Client: Here is my target, 4-hydroxybenzoyl-CoA thioesterase from Poribacteria bacterium: MVATCRPESVRPFVTSFVVRTYELDGFRHVNNAVFVQYLEAARGDFVRAIGLGYAKFHDWAACPVVVRVEVDYVSPVAADEELTVELRVSSWRRTQVEFVYEVRRADGATIARAMTRHAFVDPHGAPVRVPDPFRRAVETWATSAE

And here is my starting minibinder, 64 residues long: GSLRIDFLGEPGREMLAEIDRDDDEPWTEALEARIAEFNTEEVRAQFREAARATGSAFDREFLS

Predicted structure:
Amino acid sequence: MVATCRPESVRPFVTSFVVRTYELDGFRHVNNAVFVQYLEAARGDFVRAIGLGYAKFHDWAACPVVVRVEVDYVSPVAADEELTVELRVSSWRRTQVEFVYEVRRADGATIARAMTRHAFVDPHGAPVRVPDPFRRAVETWATSAE
Amino acid sequence: GSLRIDFLGEPGREMLAEIDRDDDEPWTEALEARIAEFNTEEVRAQFREAARATGSAFDREFLS
């Protein structure tokens, strides 16, 4: 493959979780609610990795709320498997951000692909602008040469 | 299989569609006026309920 000459590429964030028996729904499917929780945990890990804590969103009076989730399940998973979640921002709007996710087992096989869409809201629930420092921190991570 | 969940009703979706048509547009007084028209208790309640439905860490102490 001839490499495309681009100086910078989007760097995804990667984190890992171990599937527990109580998280399976009888025949090797992660419960929908639990899967959404994995996505949330991965976002939390990412936010911490880019230097932002939960307290920053409070300081800005602007917190992200999930308004849509999409998941495509590709293959089953067993208890005690380690999963990796790869995520990146796929879209920015004035008040919204979208993440895309690739969830894999240790052997590299895809378990699921997902998207979450978030709207930033103030403490009363009214949509507000995505905070500039949030966007800057994400973009700094995504374009780092690491 | 697949999972598709939309956590907003029509008022909340309409507000987001109106204010987020283009991520490069500046935040103008006209946009603020449009946001104010959609900033009803019904819309705010939809976003608060979406936060609760997802188990967000931002629930009780932020959305008071």
């Amino acid at each position: 493959m001839v490499a495309t000459c681009r100086p910078e590429s989007v760097r995804p964030f990667v984190t890992s979780f171990v599937v527990r028996t109580y998280e399976l729904d009888g025949f090797r499917h992660v419960n929908n609610a639990v899967f959404v929780q994995y996505l949330e945990a991965a976002r939390g890990d990412f936010v911490r990795a880019i230097g932002l804590g939960y307290a920053k969103f409070h300081d800005w009076a602007a917190c992200p709320v999930v308004v849509r989730v999409e998941v495509d399940y590709v293959s089953p998973v067993a208890a005690d498997e380690e999963l990796t979640v790869e995520l990146r921002v796929s879209s920015w709007r004035r008040t919204q951000v979208e993440f895309v996710y690739e969830v894999r087992r240790a052997d590299g096989a895809t378990i699921a692909r997902a998207m979450t869409r978030h709207a930033f809201v103030d403490p009363h629930g009214a949509p507000v602008r995505v905070p500039d420092p949030f966007r800057r921190a994400v973009e700094t991570w995504a374009t780092s040469a690491e | 299989g697949s999972l598709r969940i939309d956590f907003l009703g029509e008022p909340g979706r309409e507000m987001l569609a109106e204010i987020d048509r283009d991520d490069d547009e500046p935040w103008t007084e006209a946009l603020e006026a449009r946001i104010a028209e959609f900033n009803t208790e019904e819309v705010r309640a939809q976003f608060r309920e979406a936060a609760r439905a997802t188990g967000s860490a931002f629930d009780r102490e932020f959305l008071s």

Where does it sit?

Consultant: The structures are computed, and every outcome comes from comparing modelled interfaces, so nothing here is measured. The binder's first residues pair backbone to backbone with the target strand running from Val67 to Tyr73. Its first two helices and their connecting loop meet the target around Arg93 to Gln96. The third helix covers target Val65, Val67, Val121 and the loop from His124 to Pro127, while the fourth lies near target Tyr54, His58 and Cys63.

Client: Round one changes binder Asp20 to Lys and Ala50 to Val. What happens?

Consultant: Asp20, in the first helix, hydrogen bonds to target Arg94, Thr95 and Gln96, while Ala50 grazes target Val65 and Val66. Predicted binding is greatly reduced. Val50 settles against target Val65, but Lys20 loses the hydrogen bonds. The likely problem is a positive side chain replacing an acceptor beside the target's arginines, though neither mutation is tested alone.

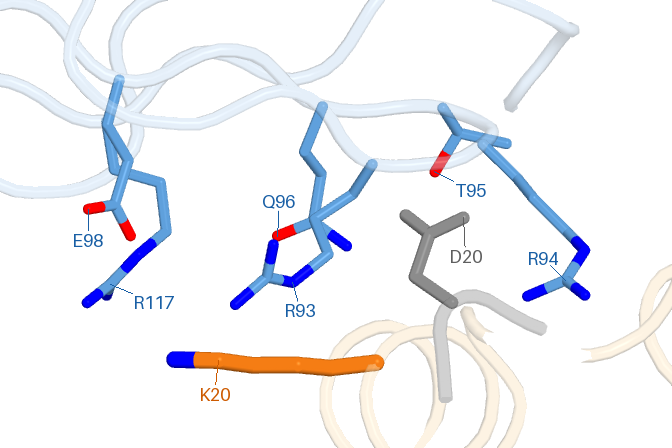
Asp20 to Lys beside target Arg93 through Gln96, with the old side chain gray, the new one orange and target residues blue. In every panel, a dashed line is a polar contact in that particular model; the text follows the consensus of the predictions, so the two can differ.

Client: What about Asp6 to Lys with Leu63 to Met?

Consultant: Asp6, on the strand, forms a salt bridge with target Arg68, and Leu63, in the fourth helix, rests on target Pro123. This version is predicted to bind worse. Met63 adds contact with target Val121 and Gly125, but Lys6 puts a positive charge beside target Arg68, and that repulsion probably outweighs any added packing.

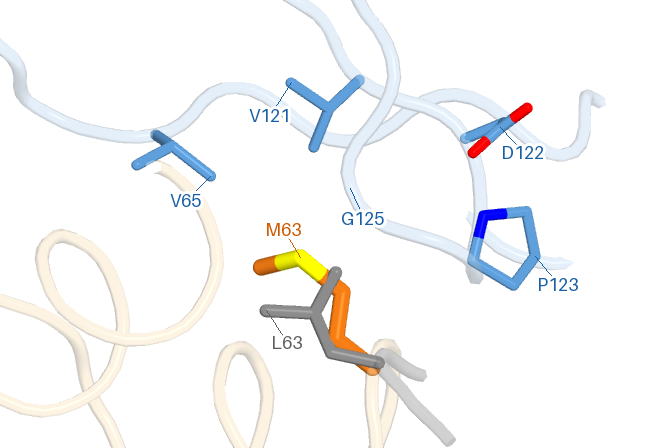
Leu63 to Met near target Val121, Pro123 and Gly125.

Client: And Ala51 to Ile with Ala57 to Met?

Consultant: Ala51, in the third helix, lies against target Val65, and Ala57, in the fourth, brushes target Glu40 and Tyr54. Predicted affinity is lower. Neither larger side chain finds a new partner, and binder Phe47 loses contact with target Val67 and Ala119. The added bulk may shift the third helix.

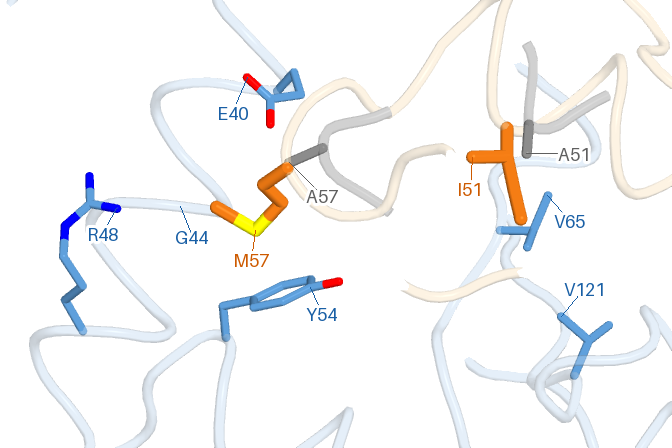
Ala51 to Ile and Ala57 to Met, with target Glu40, Tyr54 and Val65.

Client: Round four takes Arg44 to Tyr and Arg48 to Asn.

Consultant: Both are in the third helix, Arg44 lying along target His124 to Ala126 and Arg48 hydrogen bonding to the backbone of that histidine. Predicted binding is essentially unchanged. Tyr44 covers target Gly125 to Pro127 and Asn48 keeps the hydrogen bond, so the replacements seem to do similar jobs.

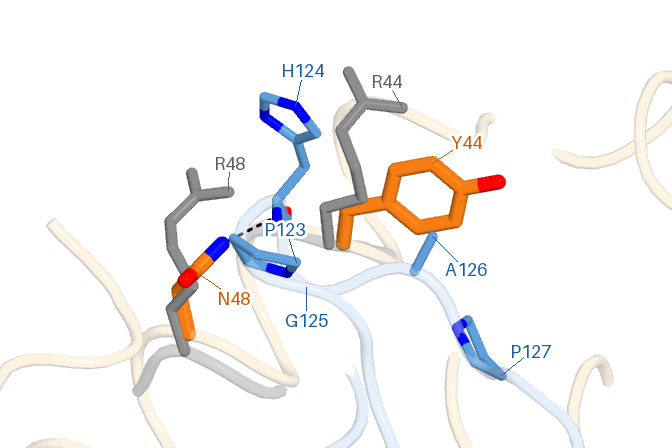
Arg44 to Tyr and Arg48 to Asn along target Pro123 through Pro127.

Client: How do Asp20 to Tyr and Ala50 to Lys fare?

Consultant: Asp20 has its hydrogen bonds to target Arg94 through Gln96, and Ala50 its faint contact with target Val65 and Val66. Predicted affinity is far lower. The binder cannot be placed reliably, leaving no new contacts to interpret. Losing the aspartate's hydrogen bonds is a plausible cause, though Lys50 may contribute.

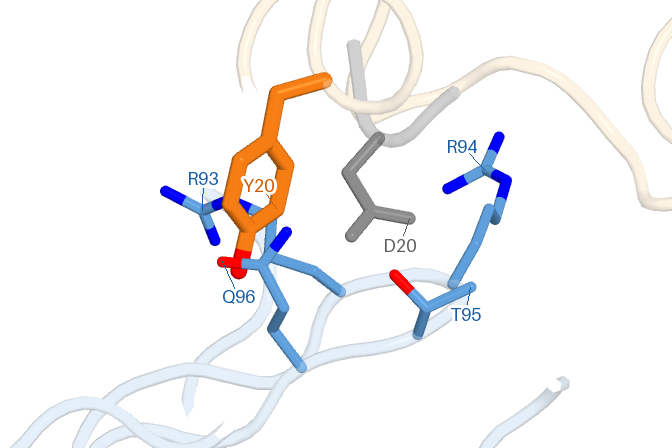
Asp20 to Tyr with target Arg93, Arg94, Thr95 and Q96's position, Gln96.

Client: What comes of Ser56 to Phe and Ala57 to Glu?

Consultant: Ser56, in the loop before the fourth helix, skims target Glu40 and Pro64, as Ala57 does target Glu40 and Tyr54. The design is predicted to bind about as well as before. Phe56 contacts target Glu40 and hydrogen bonds to it through the backbone, and Glu57 forms a salt bridge with target Arg43. These additions may merely replace interactions with water.

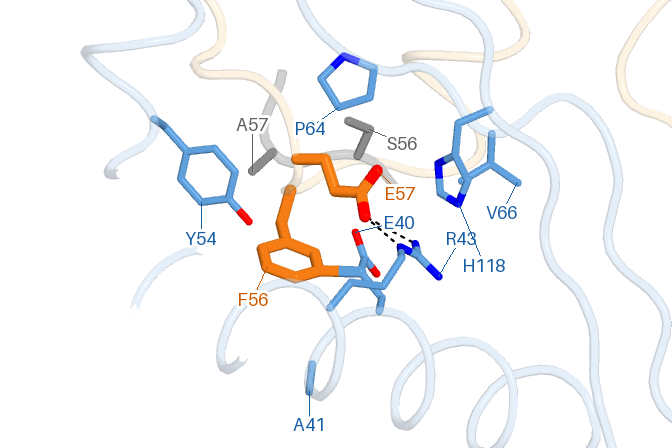
Ser56 to Phe and Ala57 to Glu near target Glu40, Arg43 and Tyr54.

Client: Round seven pairs Leu16 to Ala with Phe47 to Trp.

Consultant: Leu16, in the first helix, and Phe47, in the third, share target Ala119 and Pro127. Leu16 also meets target Gln96, and Phe47 target Val67, Val121 and Gly125. Predicted binding is sharply reduced. Ala16 hardly reaches the target, Trp47 loses target Pro127, and binder Arg44 and Arg48 lose contacts with that loop. A cavity at 16, crowding at 47, or both could be responsible.

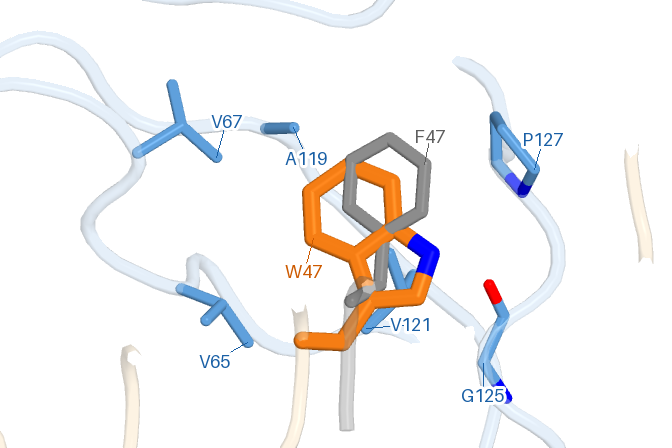
Phe47 to Trp among target Val67, Ala119, Val121, Gly125 and Pro127.

Client: And Leu8 to Phe with Leu16 to Gly?

Consultant: Leu8, just past the strand, touches target Val67, and Leu16 covers target Gln96, Ala119 and Pro127. The pair is predicted to bind far worse, and no dependable arrangement emerges. Glycine removes the side chain and tends to destabilize helices, which could explain it, but Phe8 cannot be ruled out.

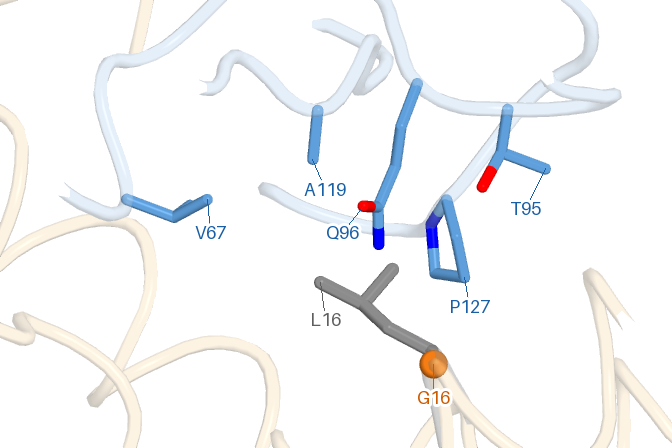
Leu16 to Gly near target Gln96, Ala119 and Pro127.

Client: What about Arg34 to Trp and Ala51 to Trp?

Consultant: Arg34, in the second helix, sits near the similarly charged target Arg94, and Ala51 touches target Val65. Predicted affinity is about the same. Trp34 makes no lasting contact, while Trp51 stays on target Val65. Position 51 can apparently accept bulk, so size there is not enough to explain round three.

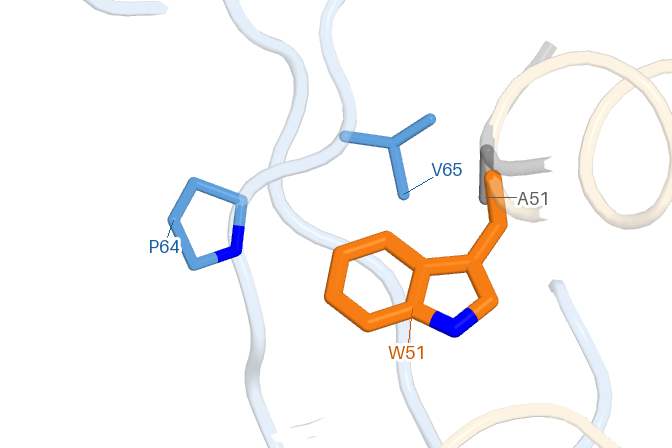
Ala51 to Trp beside target Pro64 and Val65.

Client: Round ten brings Leu3 to Pro and Asn39 to Asp.

Consultant: Leu3 pairs its backbone with target Val71 and touches target Asn32, while Asn39, in a loop, just reaches target Ala126. Predicted binding is reduced. Pro3 keeps its pairing but trades target Asn32 for Tyr73, and binder Gly1 loses its backbone hydrogen bond to that tyrosine. Asp39 changes little in contact, so proline may be distorting the strand's end.

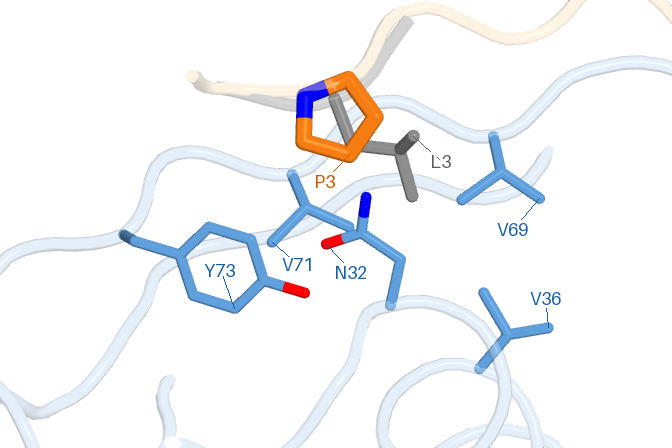
Leu3 to Pro near target Asn32, Val71 and Tyr73.

Client: How about Arg44 to Asp with Ser64 to Lys?

Consultant: Arg44 lines target His124 to Ala126, and the terminal Ser64 grazes target Pro123. Predicted affinity is lower, so the starting design remains the current lead. Lys64 gains a backbone hydrogen bond with target Pro123, but Asp44 no longer reaches target His124. A short acidic side chain may cover this loop less well than arginine or tyrosine.

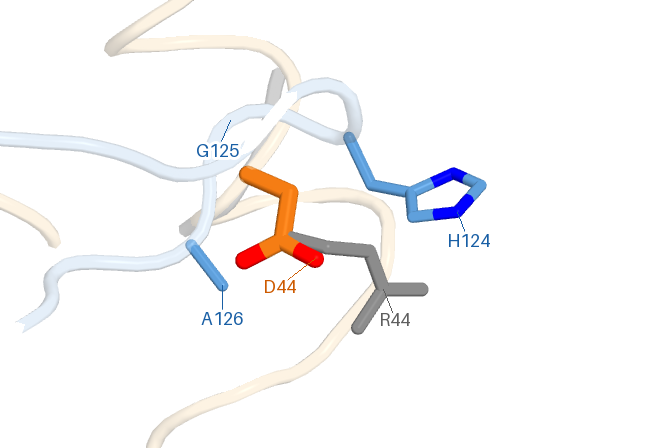
Arg44 to Asp beside target His124, Gly125 and Ala126.

Client: What do Met15 to Leu and Ala30 to Glu do?

Consultant: Met15, in the first helix, rests on target Pro127, and Ala30, in the second, has no stable target contact. Predicted binding is improved, and both mutations enter the current lead. Leu15 still meets target Pro127, and Glu30 finds no partner. Binder Ile19 now leans on target Arg94, while binder Asp20 loses hydrogen bonds to that loop's backbone. The contacts do not clearly explain the gain.

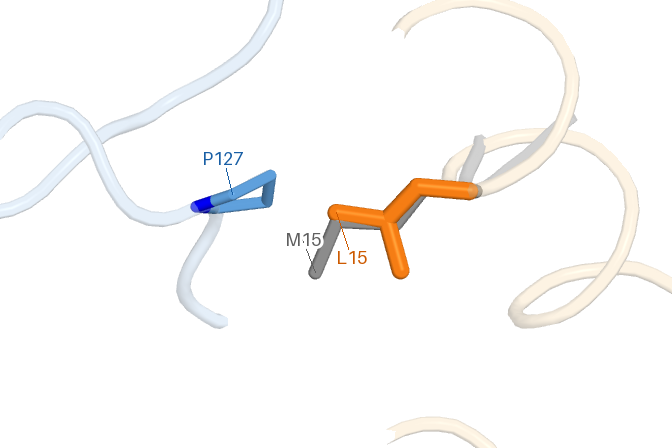
Met15 to Leu beside target Pro127.

Client: Round thirteen takes Asp6 to Leu and Asp20 to Thr.

Consultant: In the current lead, Asp6 pairs with target Arg68, and Asp20 touches target Arg93 and hydrogen bonds to target Gln96. The result is predicted to bind much worse, with no trustworthy placement. Both mutations remove a negative charge beside a target arginine, a likely cause, though their shares cannot be separated.

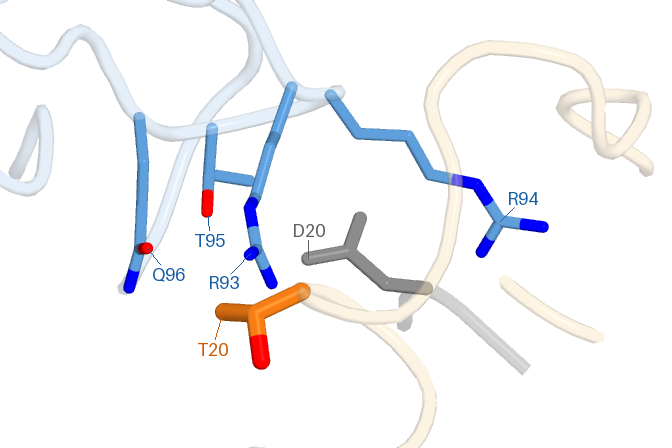
Asp20 to Thr with target Arg93 through Gln96.

Client: And Leu31 to Phe with Asp59 to Ala?

Consultant: Leu31, in the second helix, now only brushes target Arg94, and Asp59, in the fourth, has no consistent partner. Predicted affinity is higher, so both join the current lead. Phe31 lies against target Arg94, Ala59 lightly touches target Cys63, and binder Asp20 regains its hydrogen bond to the backbone of target Arg94. Aromatic rings pair well with arginine's flat, charged end, which may be the reason, although removing Asp59 could also help.

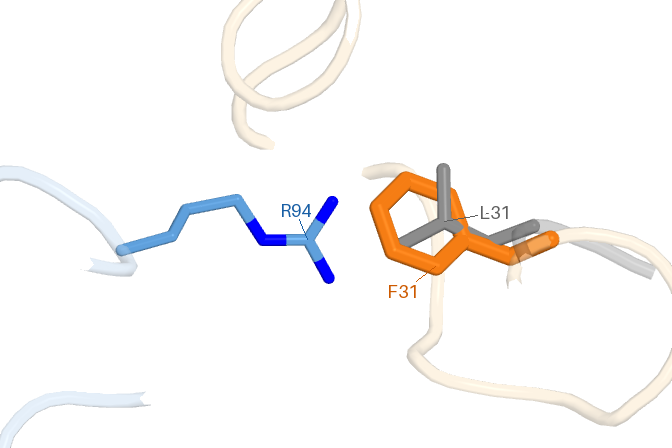
Leu31 to Phe beside target Arg94.

Client: What follows from Ile19 to Val and Ser56 to Asp?

Consultant: Ile19, in the first helix, contacts target Arg94 and Thr95, and the Ser56 backbone now hydrogen bonds to target Glu40. Predicted binding is reduced. Val19 keeps a backbone hydrogen bond to target Arg94 but stops packing against it, and Asp56 loses its bond while placing a negative charge near target Glu40. Either could account for the drop.

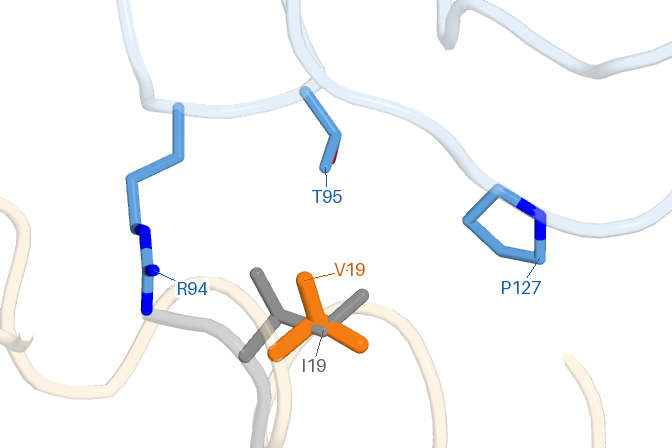
Ile19 to Val near target Arg94, Thr95 and Pro127.

Client: Round sixteen combines Ile5 to Val and Asn39 to Ala.

Consultant: Ile5 pairs its backbone with target Val69, and Asn39 skims target Ala126 and Pro127. Predicted affinity holds about level. Val5 keeps the pairing, and Ala39 sits against target Ala126. Valine, like isoleucine, suits a strand, which is probably enough where the backbone makes the contact.

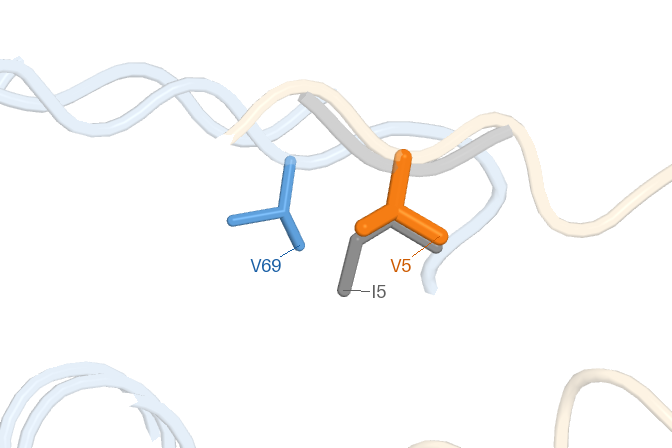
Ile5 to Val beside target Val69.

Client: How do Leu3 to Ser and Leu63 to Phe compare?

Consultant: Leu3 touches target Asn32 and Val71, and Leu63 target Pro123. There is no clear change in predicted binding. Ser3 keeps the backbone pairing with target Val71 and touches target Tyr73, while Phe63 adds target Val121. The backbone may be what counts at position 3, unless the mutations offset each other.

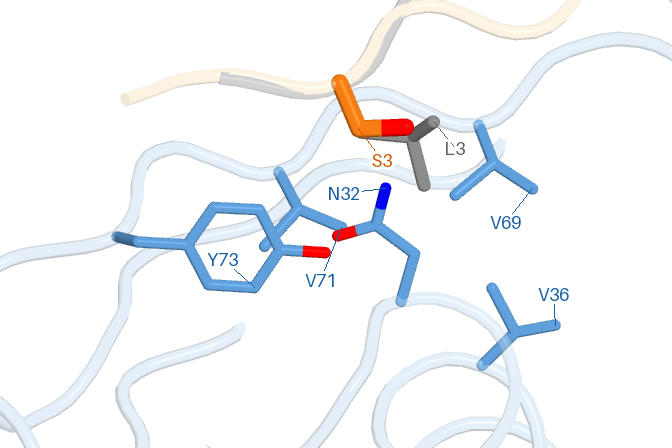
Leu3 to Ser near target Asn32, Val71 and Tyr73.

Client: And Leu3 to Met with Ile19 to Asp?

Consultant: Leu3 again starts on target Asn32 and Val71, and Ile19 on target Arg94 and Thr95. Predicted binding is about the same. Met3 preserves leucine's contacts, and Asp19 gains a salt bridge with target Arg94 and hydrogen bonds along that loop. However, binder Leu16 moves off target Ala119 and Pro127, so polar gains may be cancelled by lost packing.

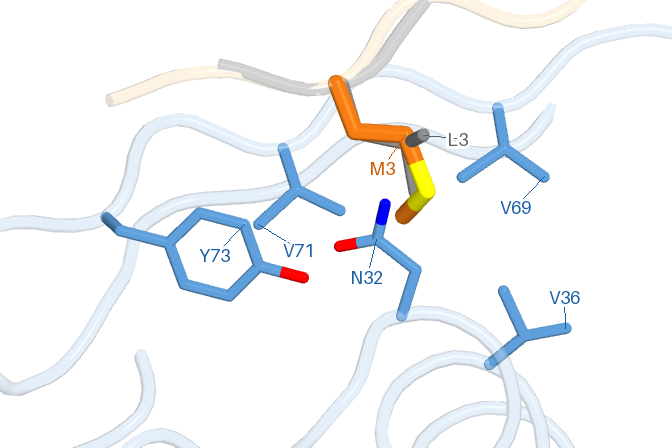
Leu3 to Met among target Asn32, Val36 and Val71.

Client: What about Ala53 to Ser and Thr54 to Gln?

Consultant: Both belong to the third helix, where Ala53 has no regular target contact and Thr54 touches target Val66. Predicted affinity is similar, and the current lead stands. Ser53 remains unengaged, and Gln54 adds a hydrogen bond to the backbone of target Val66, perhaps worth little more than one to water.

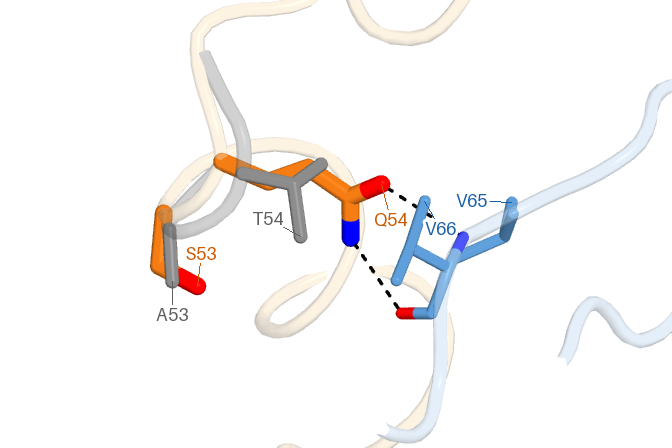
Thr54 to Gln and Ala53 to Ser near target Val65 and Val66.

Client: Which design comes out best overall?

Consultant: The one from round fourteen, carrying Met15 to Leu, Ala30 to Glu, Leu31 to Phe and Asp59 to Ala. It is predicted to bind far better than the start, with a confidently modelled interface. Its sequence is: GSLRIDFLGEPGRELLAEIDRDDDEPWTEEFEARIAEFNTEEVRAQFREAARATGSAFAREFLS

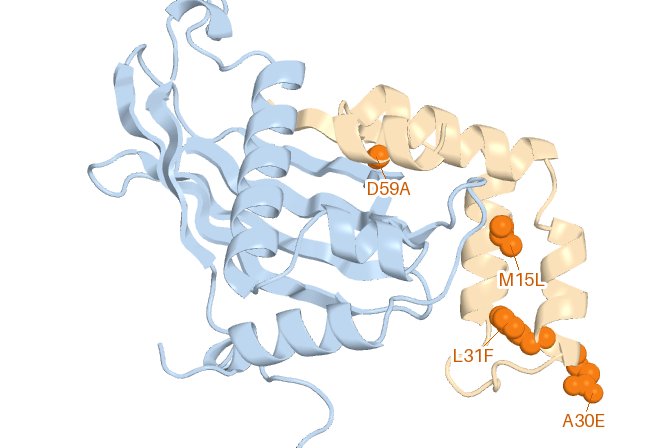
The whole final complex, with the target pale blue, the binder pale orange and side chains that differ from the start as orange spheres.

Client: So what does this target want from a binder?

Consultant: The predictions favor a strand paired with target Val67 to Tyr73, with some freedom of side chain at binder positions 3 and 5 and an acid at 6 facing target Arg68. They favor fitted hydrophobic residues, binder Leu16 and Phe47, over target Val67, Ala119, Val121 and Pro127, with Leu15 alongside. Around target Arg93 to Gln96, they favor binder Asp20 for charge and hydrogen bonding, and Ile19 and the aromatic Phe31 for packing. Binder position 44 seems to suit a large side chain. Binder Phe7, Trp27, Phe58 and Phe62 also make broad contacts, but are never varied.

Because the mutations come in pairs, each preference is an inference. With that caution, the predictions favor avoiding proline at 3, lysine at 6, any of the tested replacements for Asp20, tiny residues at 16, tryptophan at 47, and aspartate at 44 or 56.